How can a binder cover a few exposed hydrophobic side chains when acidic groups lie all around them? That is the problem at this site, formed by strands, loops and a stretch of helix on a putative phage head-tail adaptor from Peptostreptococcus. Burying nonpolar surface is generally favorable, but taking water away from a charge is costly unless a partner replaces it.

Target sequence: MKRLDDVIELLQVEITSDKELNQIKKHKSAEVFCKVDSVSRGEIYNAAITGLRPTYTITMNEFEYSGESEIKYNGQLYSVLRTYKKDDYIELTVGGKLGKID

Starting binder: SLEKIKRLKKQALTFIEPAKSVIEKYKSKSALAHMILSEMIRILEEAPDDPEELKEVLKILKKKALEILRIARAEAANN

Predicted starting complex, target first:
Amino acid sequence: MKRLDDVIELLQVEITSDKELNQIKKHKSAEVFCKVDSVSRGEIYNAAITGLRPTYTITMNEFEYSGESEIKYNGQLYSVLRTYKKDDYIELTVGGKLGKID
Amino acid sequence: SLEKIKRLKKQALTFIEPAKSVIEKYKSKSALAHMILSEMIRILEEAPDDPEELKEVLKILKKKALEILRIARAEAANN
Repeated sequence: MKRLDDVIELLQVEITSDKELNQIKKHKSAEVFCKVDSVSRGEIYNAAITGLRPTYTITMNEFEYSGESEIKYNGQLYSVLRTYKKDDYIELTVGGKLGKID
Repeated sequence: SLEKIKRLKKQALTFIEPAKSVIEKYKSKSALAHMILSEMIRILEEAPDDPEELKEVLKILKKKALEILRIARAEAANN
């Protein structure tokens, strides 16, 4: 069975209002248990084509995923590049941009 | 329904397993972390076969599993 002994933060956008009723956009996070693996060489090759660098494959319980587009792991922000549901789990391929400073 | 109860219990087990794995991964010797794990197991064993009660049990177990993680990480950081 998969050992979900790591944790990520799923990031959701929350819109709130300040005292002056201005909209404030912020991220609300939810911690979820997961397993983090390095991406395959095939995924690295595809990144060179798409301009997005996959870094990890993250397996977590499918019922906890709500379609979040960003996650935080070890203090670093990653984008969810794609998902794949298998049985009761969902695999998130996550990464950052390929490029100079970004 | 019976299928909903089975699914909720299966989901509840997905919080007990990570709690065990976290204790093992960080080699936690915290009496508090181990007591929380034992409590989680008892809570699920004693949970009524009622969907609304099991949904609350899921919330409780997730919070306790995350508490175990916080304890284990704090313990490891001080070593």

The binder is a 79-residue miniprotein that meets the target with helices 1 and 3. Every structure, gain, loss and neutral effect described here is computed, not measured. Each design is made from the baseline, meaning the best binder so far.

## Design 1: L69A

Please excuse the basic question, but what does L69A do to predicted affinity?

Result: It raises it, and the edit joins the baseline. On binder helix 3, Leu69 rests against target Val7, whereas Ala69 meets target Phe33. Binder Leu66 takes up the Val7 contact, and binder Lys25 gains a hydrogen bond to the target's Asp5 backbone, though binder Thr14 loses its bond to target Asn61. The smaller side chain may let the helices settle more snugly.

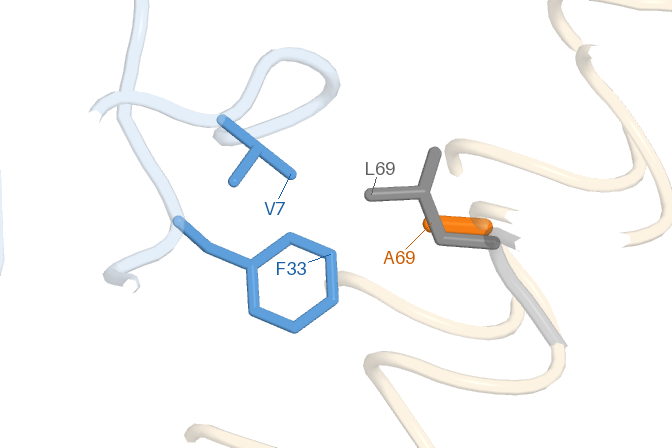
L69A, with the old side chain gray, the new one orange, and target Val7 and Phe33 blue. Each close-up shows one of several predicted models, with close polar atoms joined by dashes; only those that persist from model to model count as bonds in the text.

## Design 2: V22L

Is the V22L variant predicted to bind more strongly?

Result: No, it appears comparable, and the baseline stands. Val22 on binder helix 1 touches target Asp5 and Phe33; leucine keeps only Asp5. Elsewhere, binder Phe15 and Ser21 gain contacts while Pro18 and Lys25 lose some, so the changes may cancel.

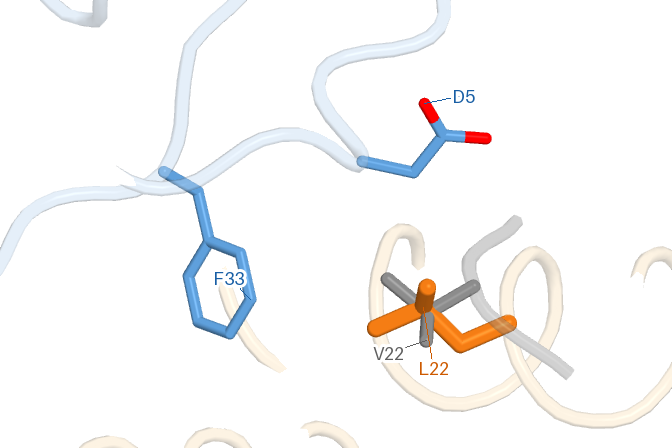
V22L beside target Asp5 and Phe33.

## Design 3: R73I

Can you explain whether R73I gains or loses affinity compared with the baseline?

Result: Neither; predicted affinity is conserved, and the edit is not kept. Arg73 on binder helix 3 leans on target Val7, while isoleucine finds no lasting partner. That contact seems to contribute little.

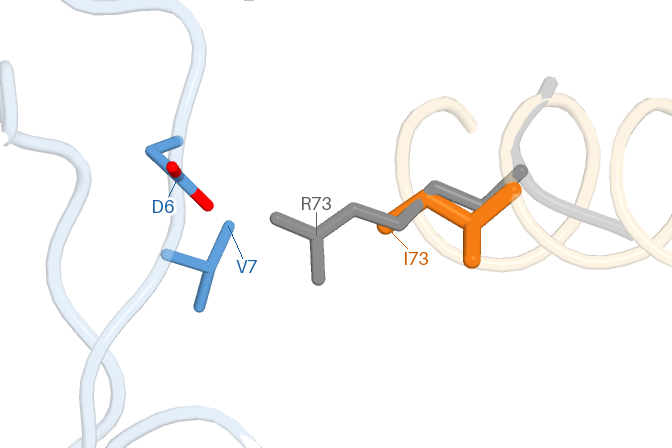
R73I near target Asp6 and Val7.

## Design 4: F15E

What does F15E do to modelled affinity?

Result: It reduces it greatly, so Phe15 stays. This ring on binder helix 1 lies against target Phe63 and Glu64. Glutamate gives up that packing and puts a negative charge beside Glu64. Lost aromatic contact and repulsion probably both contribute.

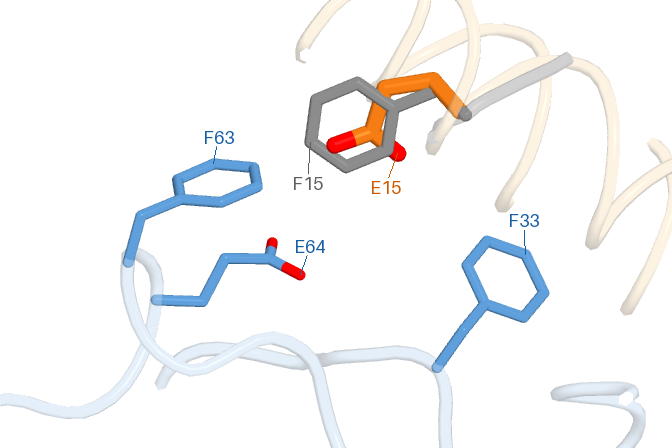
F15E with target Phe33, Phe63 and Glu64.

## Design 5: K25A

Is the K25A variant expected to bind more tightly?

Result: No, it appears to bind more weakly and is set aside. Lys25 on binder helix 1 lies along target Asp5, pairing with its charge and hydrogen bonding to its backbone. Alanine only grazes that residue, suggesting that this acidic spot favors a long, positive side chain.

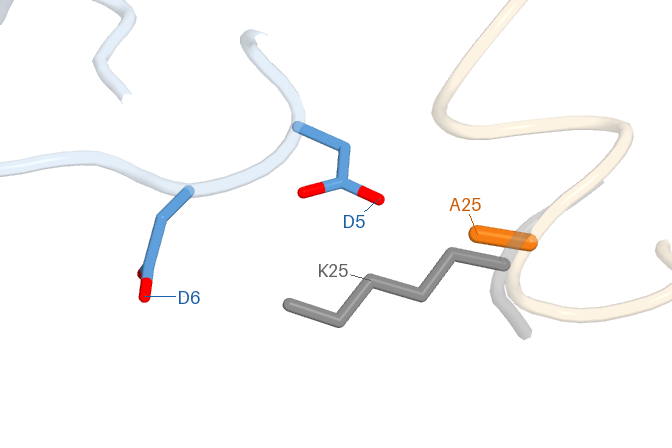
K25A opposite target Asp5 and Asp6.

## Design 6: L66A

Does L66A gain or lose affinity against the baseline?

Result: It loses predicted affinity, so Leu66 remains. From binder helix 3, leucine spans target Val7, Glu31 and Phe33; alanine hardly reaches Glu31. Binder Lys62 also loses its links to target Glu31 and Glu64. New contacts along helix 1 apparently cannot make up the difference.

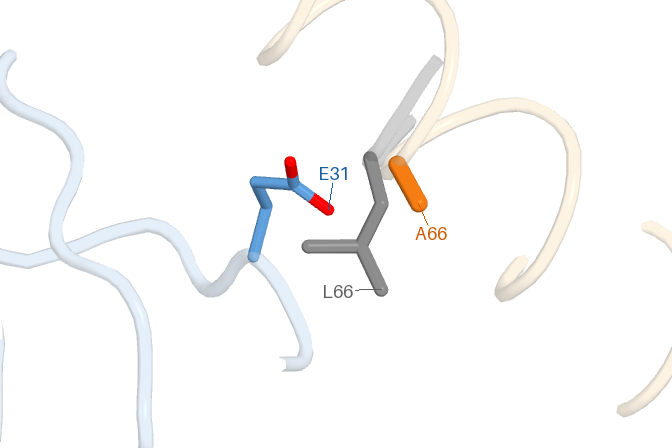
L66A near target Glu31, with the old binder laid onto the new pose.

## Design 7: R73Q

How does R73Q affect computed affinity?

Result: It leaves it about the same, and the baseline is unchanged. Like isoleucine, glutamine at binder position 73 drops the contact with target Val7 and forms no stable replacement, again at no evident cost.

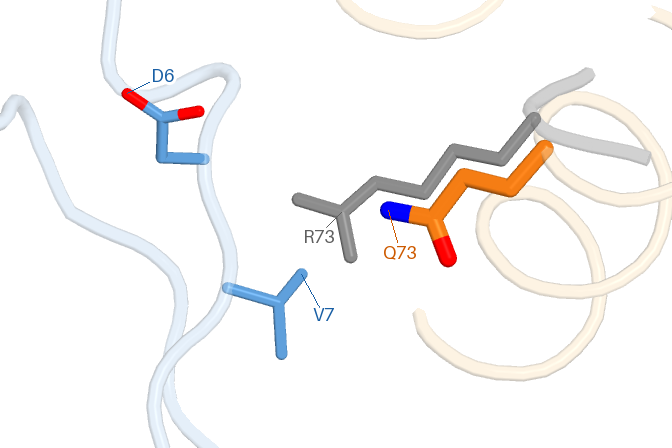
R73Q near target Asp6 and Val7.

## Design 8: E24R

Is the E24R variant predicted to hold the target more strongly?

Result: No, it appears comparable, and Glu24 stays. On binder helix 1, a salt bridge to target Arg3 gives way to two neighboring positive charges. The contacts alone do not explain the tolerance, although water may screen these flexible side chains.

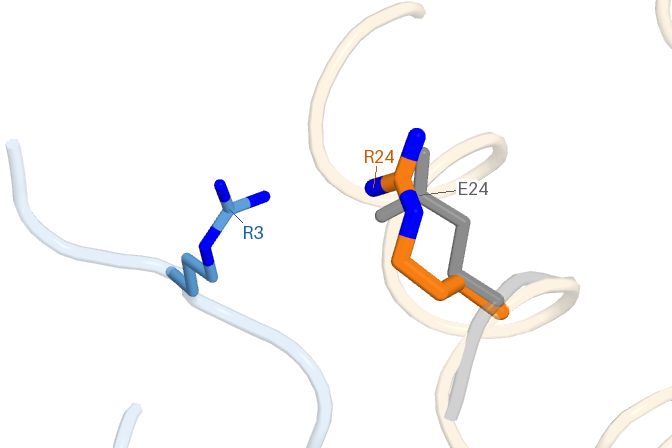
E24R beside target Arg3.

## Design 9: S21A

Can you explain whether S21A gains or loses affinity?

Result: It gains predicted affinity and becomes the baseline. Ser21 on binder helix 1 touches target Asp5, while alanine touches both Asp5 and Arg3. Binder Glu17 also forms a salt bridge with that arginine. Alanine's preference for helices and the removal of an unpaired hydroxyl may both help.

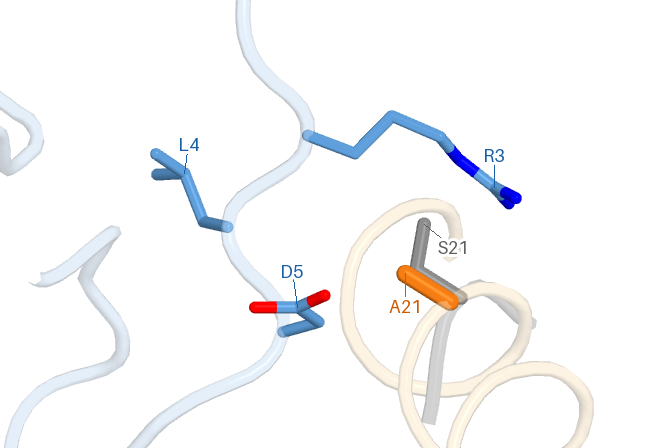
S21A with target Arg3, Leu4 and Asp5.

## Design 10: Q11E+K62H

What does Q11E+K62H do to predicted affinity?

Result: It reduces it sharply, and neither edit is kept. Binder position 11, on helix 1, still touches target Phe63 but now brings negative charge to an acidic surface. On binder helix 3, His62 keeps lysine's hydrogen bond to the target's Glu31 backbone but loses the salt bridge to target Glu64. Both edits plausibly worsen the charge match; their shares cannot be separated.

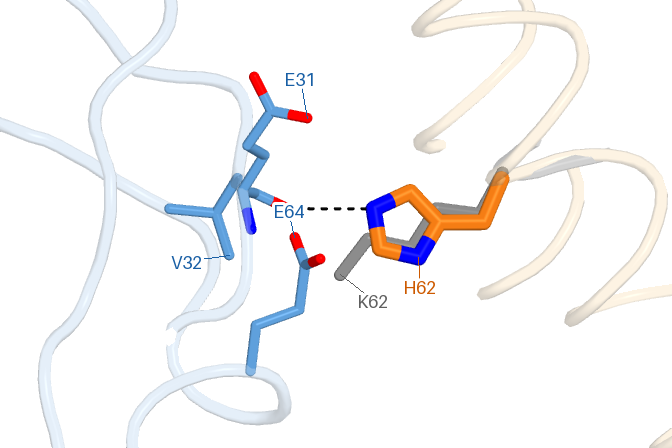
K62H with target Glu31, Val32 and Glu64.

## Design 11: T14S+P18S

Is the T14S+P18S variant predicted to bind more strongly?

Result: Yes, it appears to, and both helix 1 edits enter the baseline. Binder Thr14 rests against target Asn61 and Phe63, whereas Ser14 hydrogen bonds to Asn61. Binder Pro18 touches target Leu4 and Phe33; Ser18 keeps the Phe33 contact and hydrogen bonds to the Leu4 backbone. Binder Glu17 loses its salt bridge to target Arg3. The new bonds may outweigh that loss, and removing proline may relax the helix, but neither edit can be credited alone.

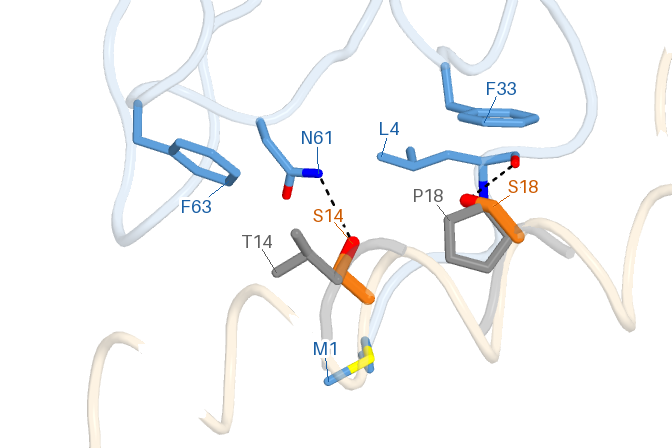
T14S+P18S with target Leu4, Phe33, Asn61 and Phe63.

## Design 12: E24R

Does E24R gain or lose affinity on this newer baseline?

Result: Neither; modelled affinity is conserved, and the edit is left out. Binder position 24 again trades its salt bridge with target Arg3 for a pair of like charges. The repeat suggests that this bridge matters little.

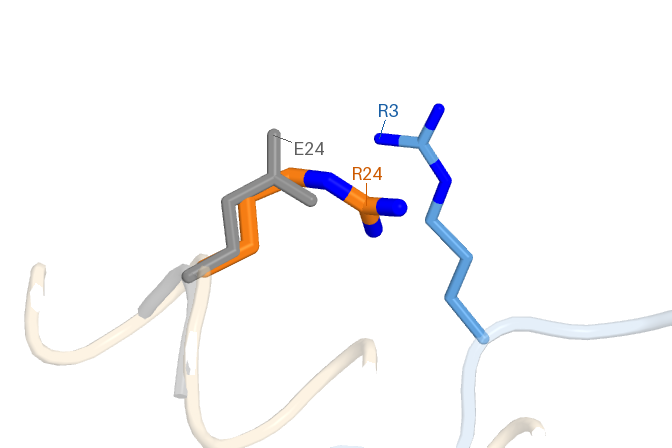
E24R next to target Arg3.

## Design 13: S18Q+A65T

What happens to computed affinity with S18Q+A65T?

Result: It falls steeply, and the baseline holds. Binder Gln18 touches target Leu4 and Phe33 but lacks serine's backbone hydrogen bond. Thr65 on binder helix 3 meets Phe33, as alanine does. Binder Ser14 loses its bond to target Asn61, and binder Leu66 parts from target Val7. Extra bulk around Phe33, from either edit, may push these neighbors out of place.

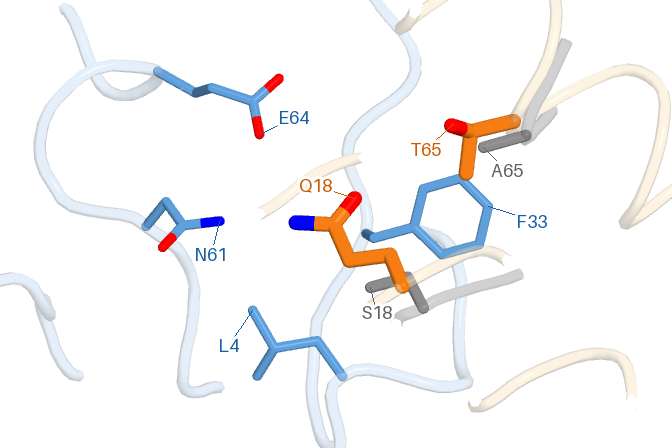
S18Q+A65T with target Leu4, Phe33, Asn61 and Glu64.

## Design 14: V22K

Is the V22K variant expected to bind more strongly?

Result: No, it appears to bind more weakly, so Val22 stays. Binder Lys22 retains valine's contacts with target Asp5 and Phe33 and adds a hydrogen bond to the Asp5 backbone. However, binder Lys25 loses its salt bridge to Asp5. The two lysines may be competing for one partner.

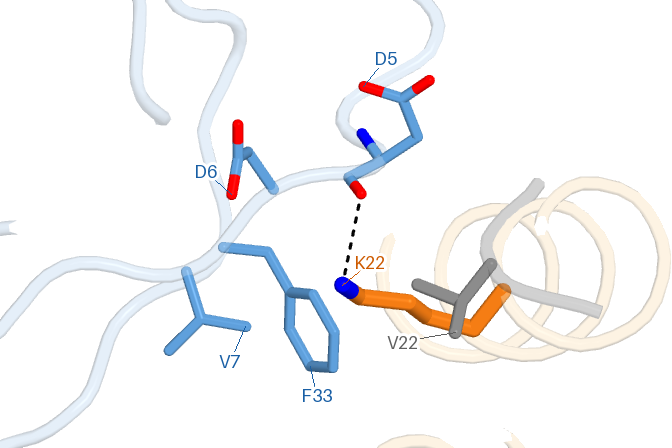
V22K with target Asp5, Asp6, Val7 and Phe33.

## Design 15: S14T+A65V

Can you explain whether S14T+A65V gains or loses affinity?

Result: It loses a great deal of predicted affinity, and both edits are dropped. Binder Thr14 keeps the hydrogen bond to target Asn61, and binder Val65 still meets target Phe33, but binder Leu66 separates from target Val7. That also happens in the design containing A65T. A branched side chain at 65 may therefore wedge the helix away, although no design tests this alone.

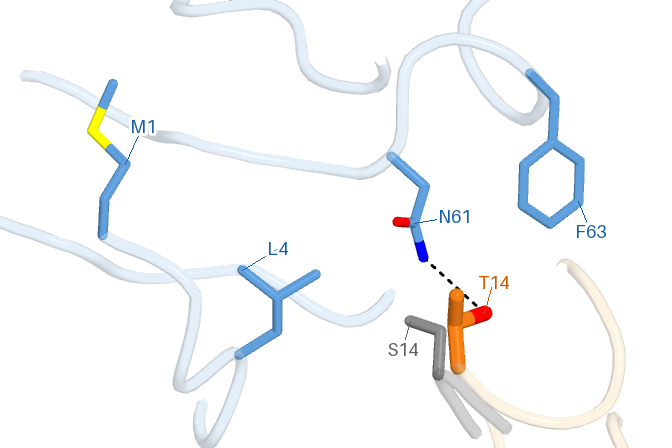
S14T with target Met1, Leu4, Asn61 and Phe63.

## Design 16: S18A+K62I

What does S18A+K62I do to modelled affinity?

Result: It reduces it, and neither edit is carried forward. Binder Ala18 touches target Leu4 and Phe33 but has no hydroxyl to bond with the backbone. Binder Ile62 gives up lysine's links to target Glu31 and Glu64, and binder Ser14 loses its bond to target Asn61. New nonpolar contacts from binder Phe15 and Leu58 seem unable to replace these polar ones.

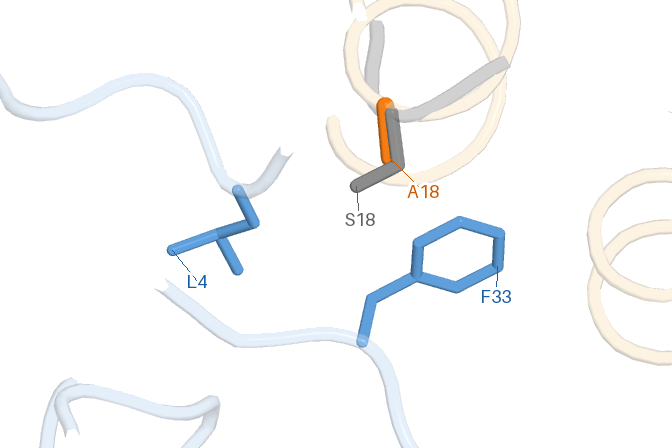
S18A beside target Leu4 and Phe33.

## Design 17: F15Y+R73H

Is the F15Y+R73H variant predicted to bind more tightly?

Result: No, it appears comparable, and the baseline stands. Binder Tyr15 preserves the ring's contacts with target Phe63 and Glu64, reaches Phe33 and hydrogen bonds to Glu64. In this baseline, binder Arg73 has a salt bridge to target Asp6 and a hydrogen bond to target Asn74; histidine loses both. The edits could each be neutral, or could offset one another.

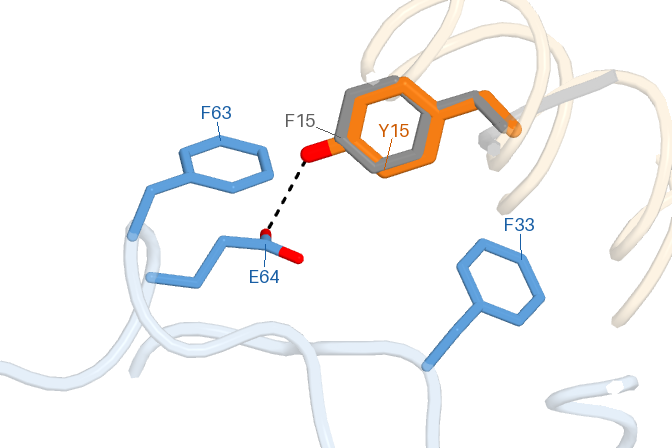
F15Y with target Phe33, Phe63 and Glu64.

## Design 18: R73H

Does R73H alone gain or lose affinity?

Result: Neither; predicted affinity is conserved, and Arg73 stays. Binder His73 again makes neither link to target Asp6 or Asn74. Since this costs little, F15Y is probably close to neutral too.

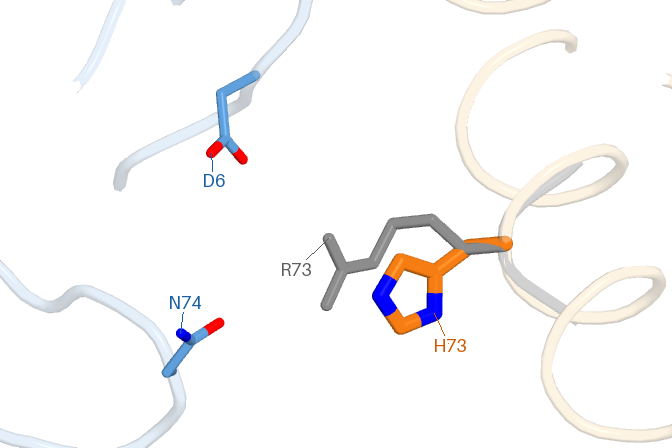
R73H near target Asp6 and Asn74.

## Which binder comes out best?

The best combines T14S+P18S+S21A+L69A. It is predicted to bind far better than the starting binder, and its interface is modelled with confidence.

Final binder: SLEKIKRLKKQALSFIESAKAVIEKYKSKSALAHMILSEMIRILEEAPDDPEELKEVLKILKKKALEIARIARAEAANN

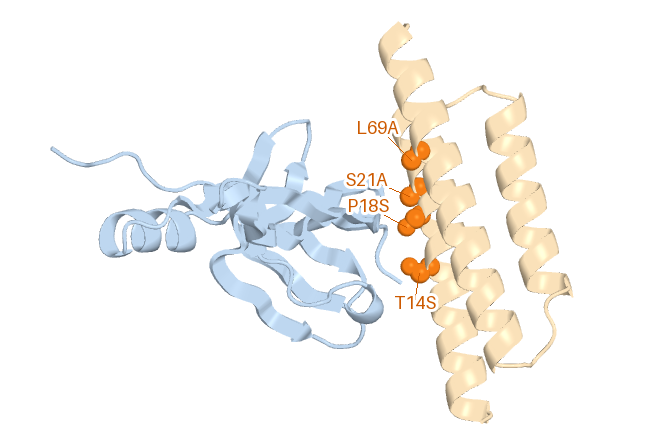
The whole final complex, with the target pale blue, the binder pale orange and the side chains changed by T14S+P18S+S21A+L69A as orange spheres.

## What does this target want from a binder?

The predictions favor an aromatic ring at binder position 15, against target Phe63 and Glu64, and leucine at 66, across target Val7, Glu31 and Phe33. Around these they favor small binder residues: alanine at 21, 69 and probably 65, and a pair of serines at 14 and 18 that hydrogen bond to target Asn61 and the Leu4 backbone. Valine or leucine suits binder position 22.

Positive charge is favored in particular places: binder Lys25 facing target Asp5 and, judging from paired edits only, binder Lys62 facing target Glu64. Binder positions 24 and 73 tolerate every substitution tried, despite their salt bridges. The predictions argue against an acid at binder position 15, alanine at 25 or 66, a second lysine at 22 and, less certainly, an acid at 11 or added bulk at 18 and 65.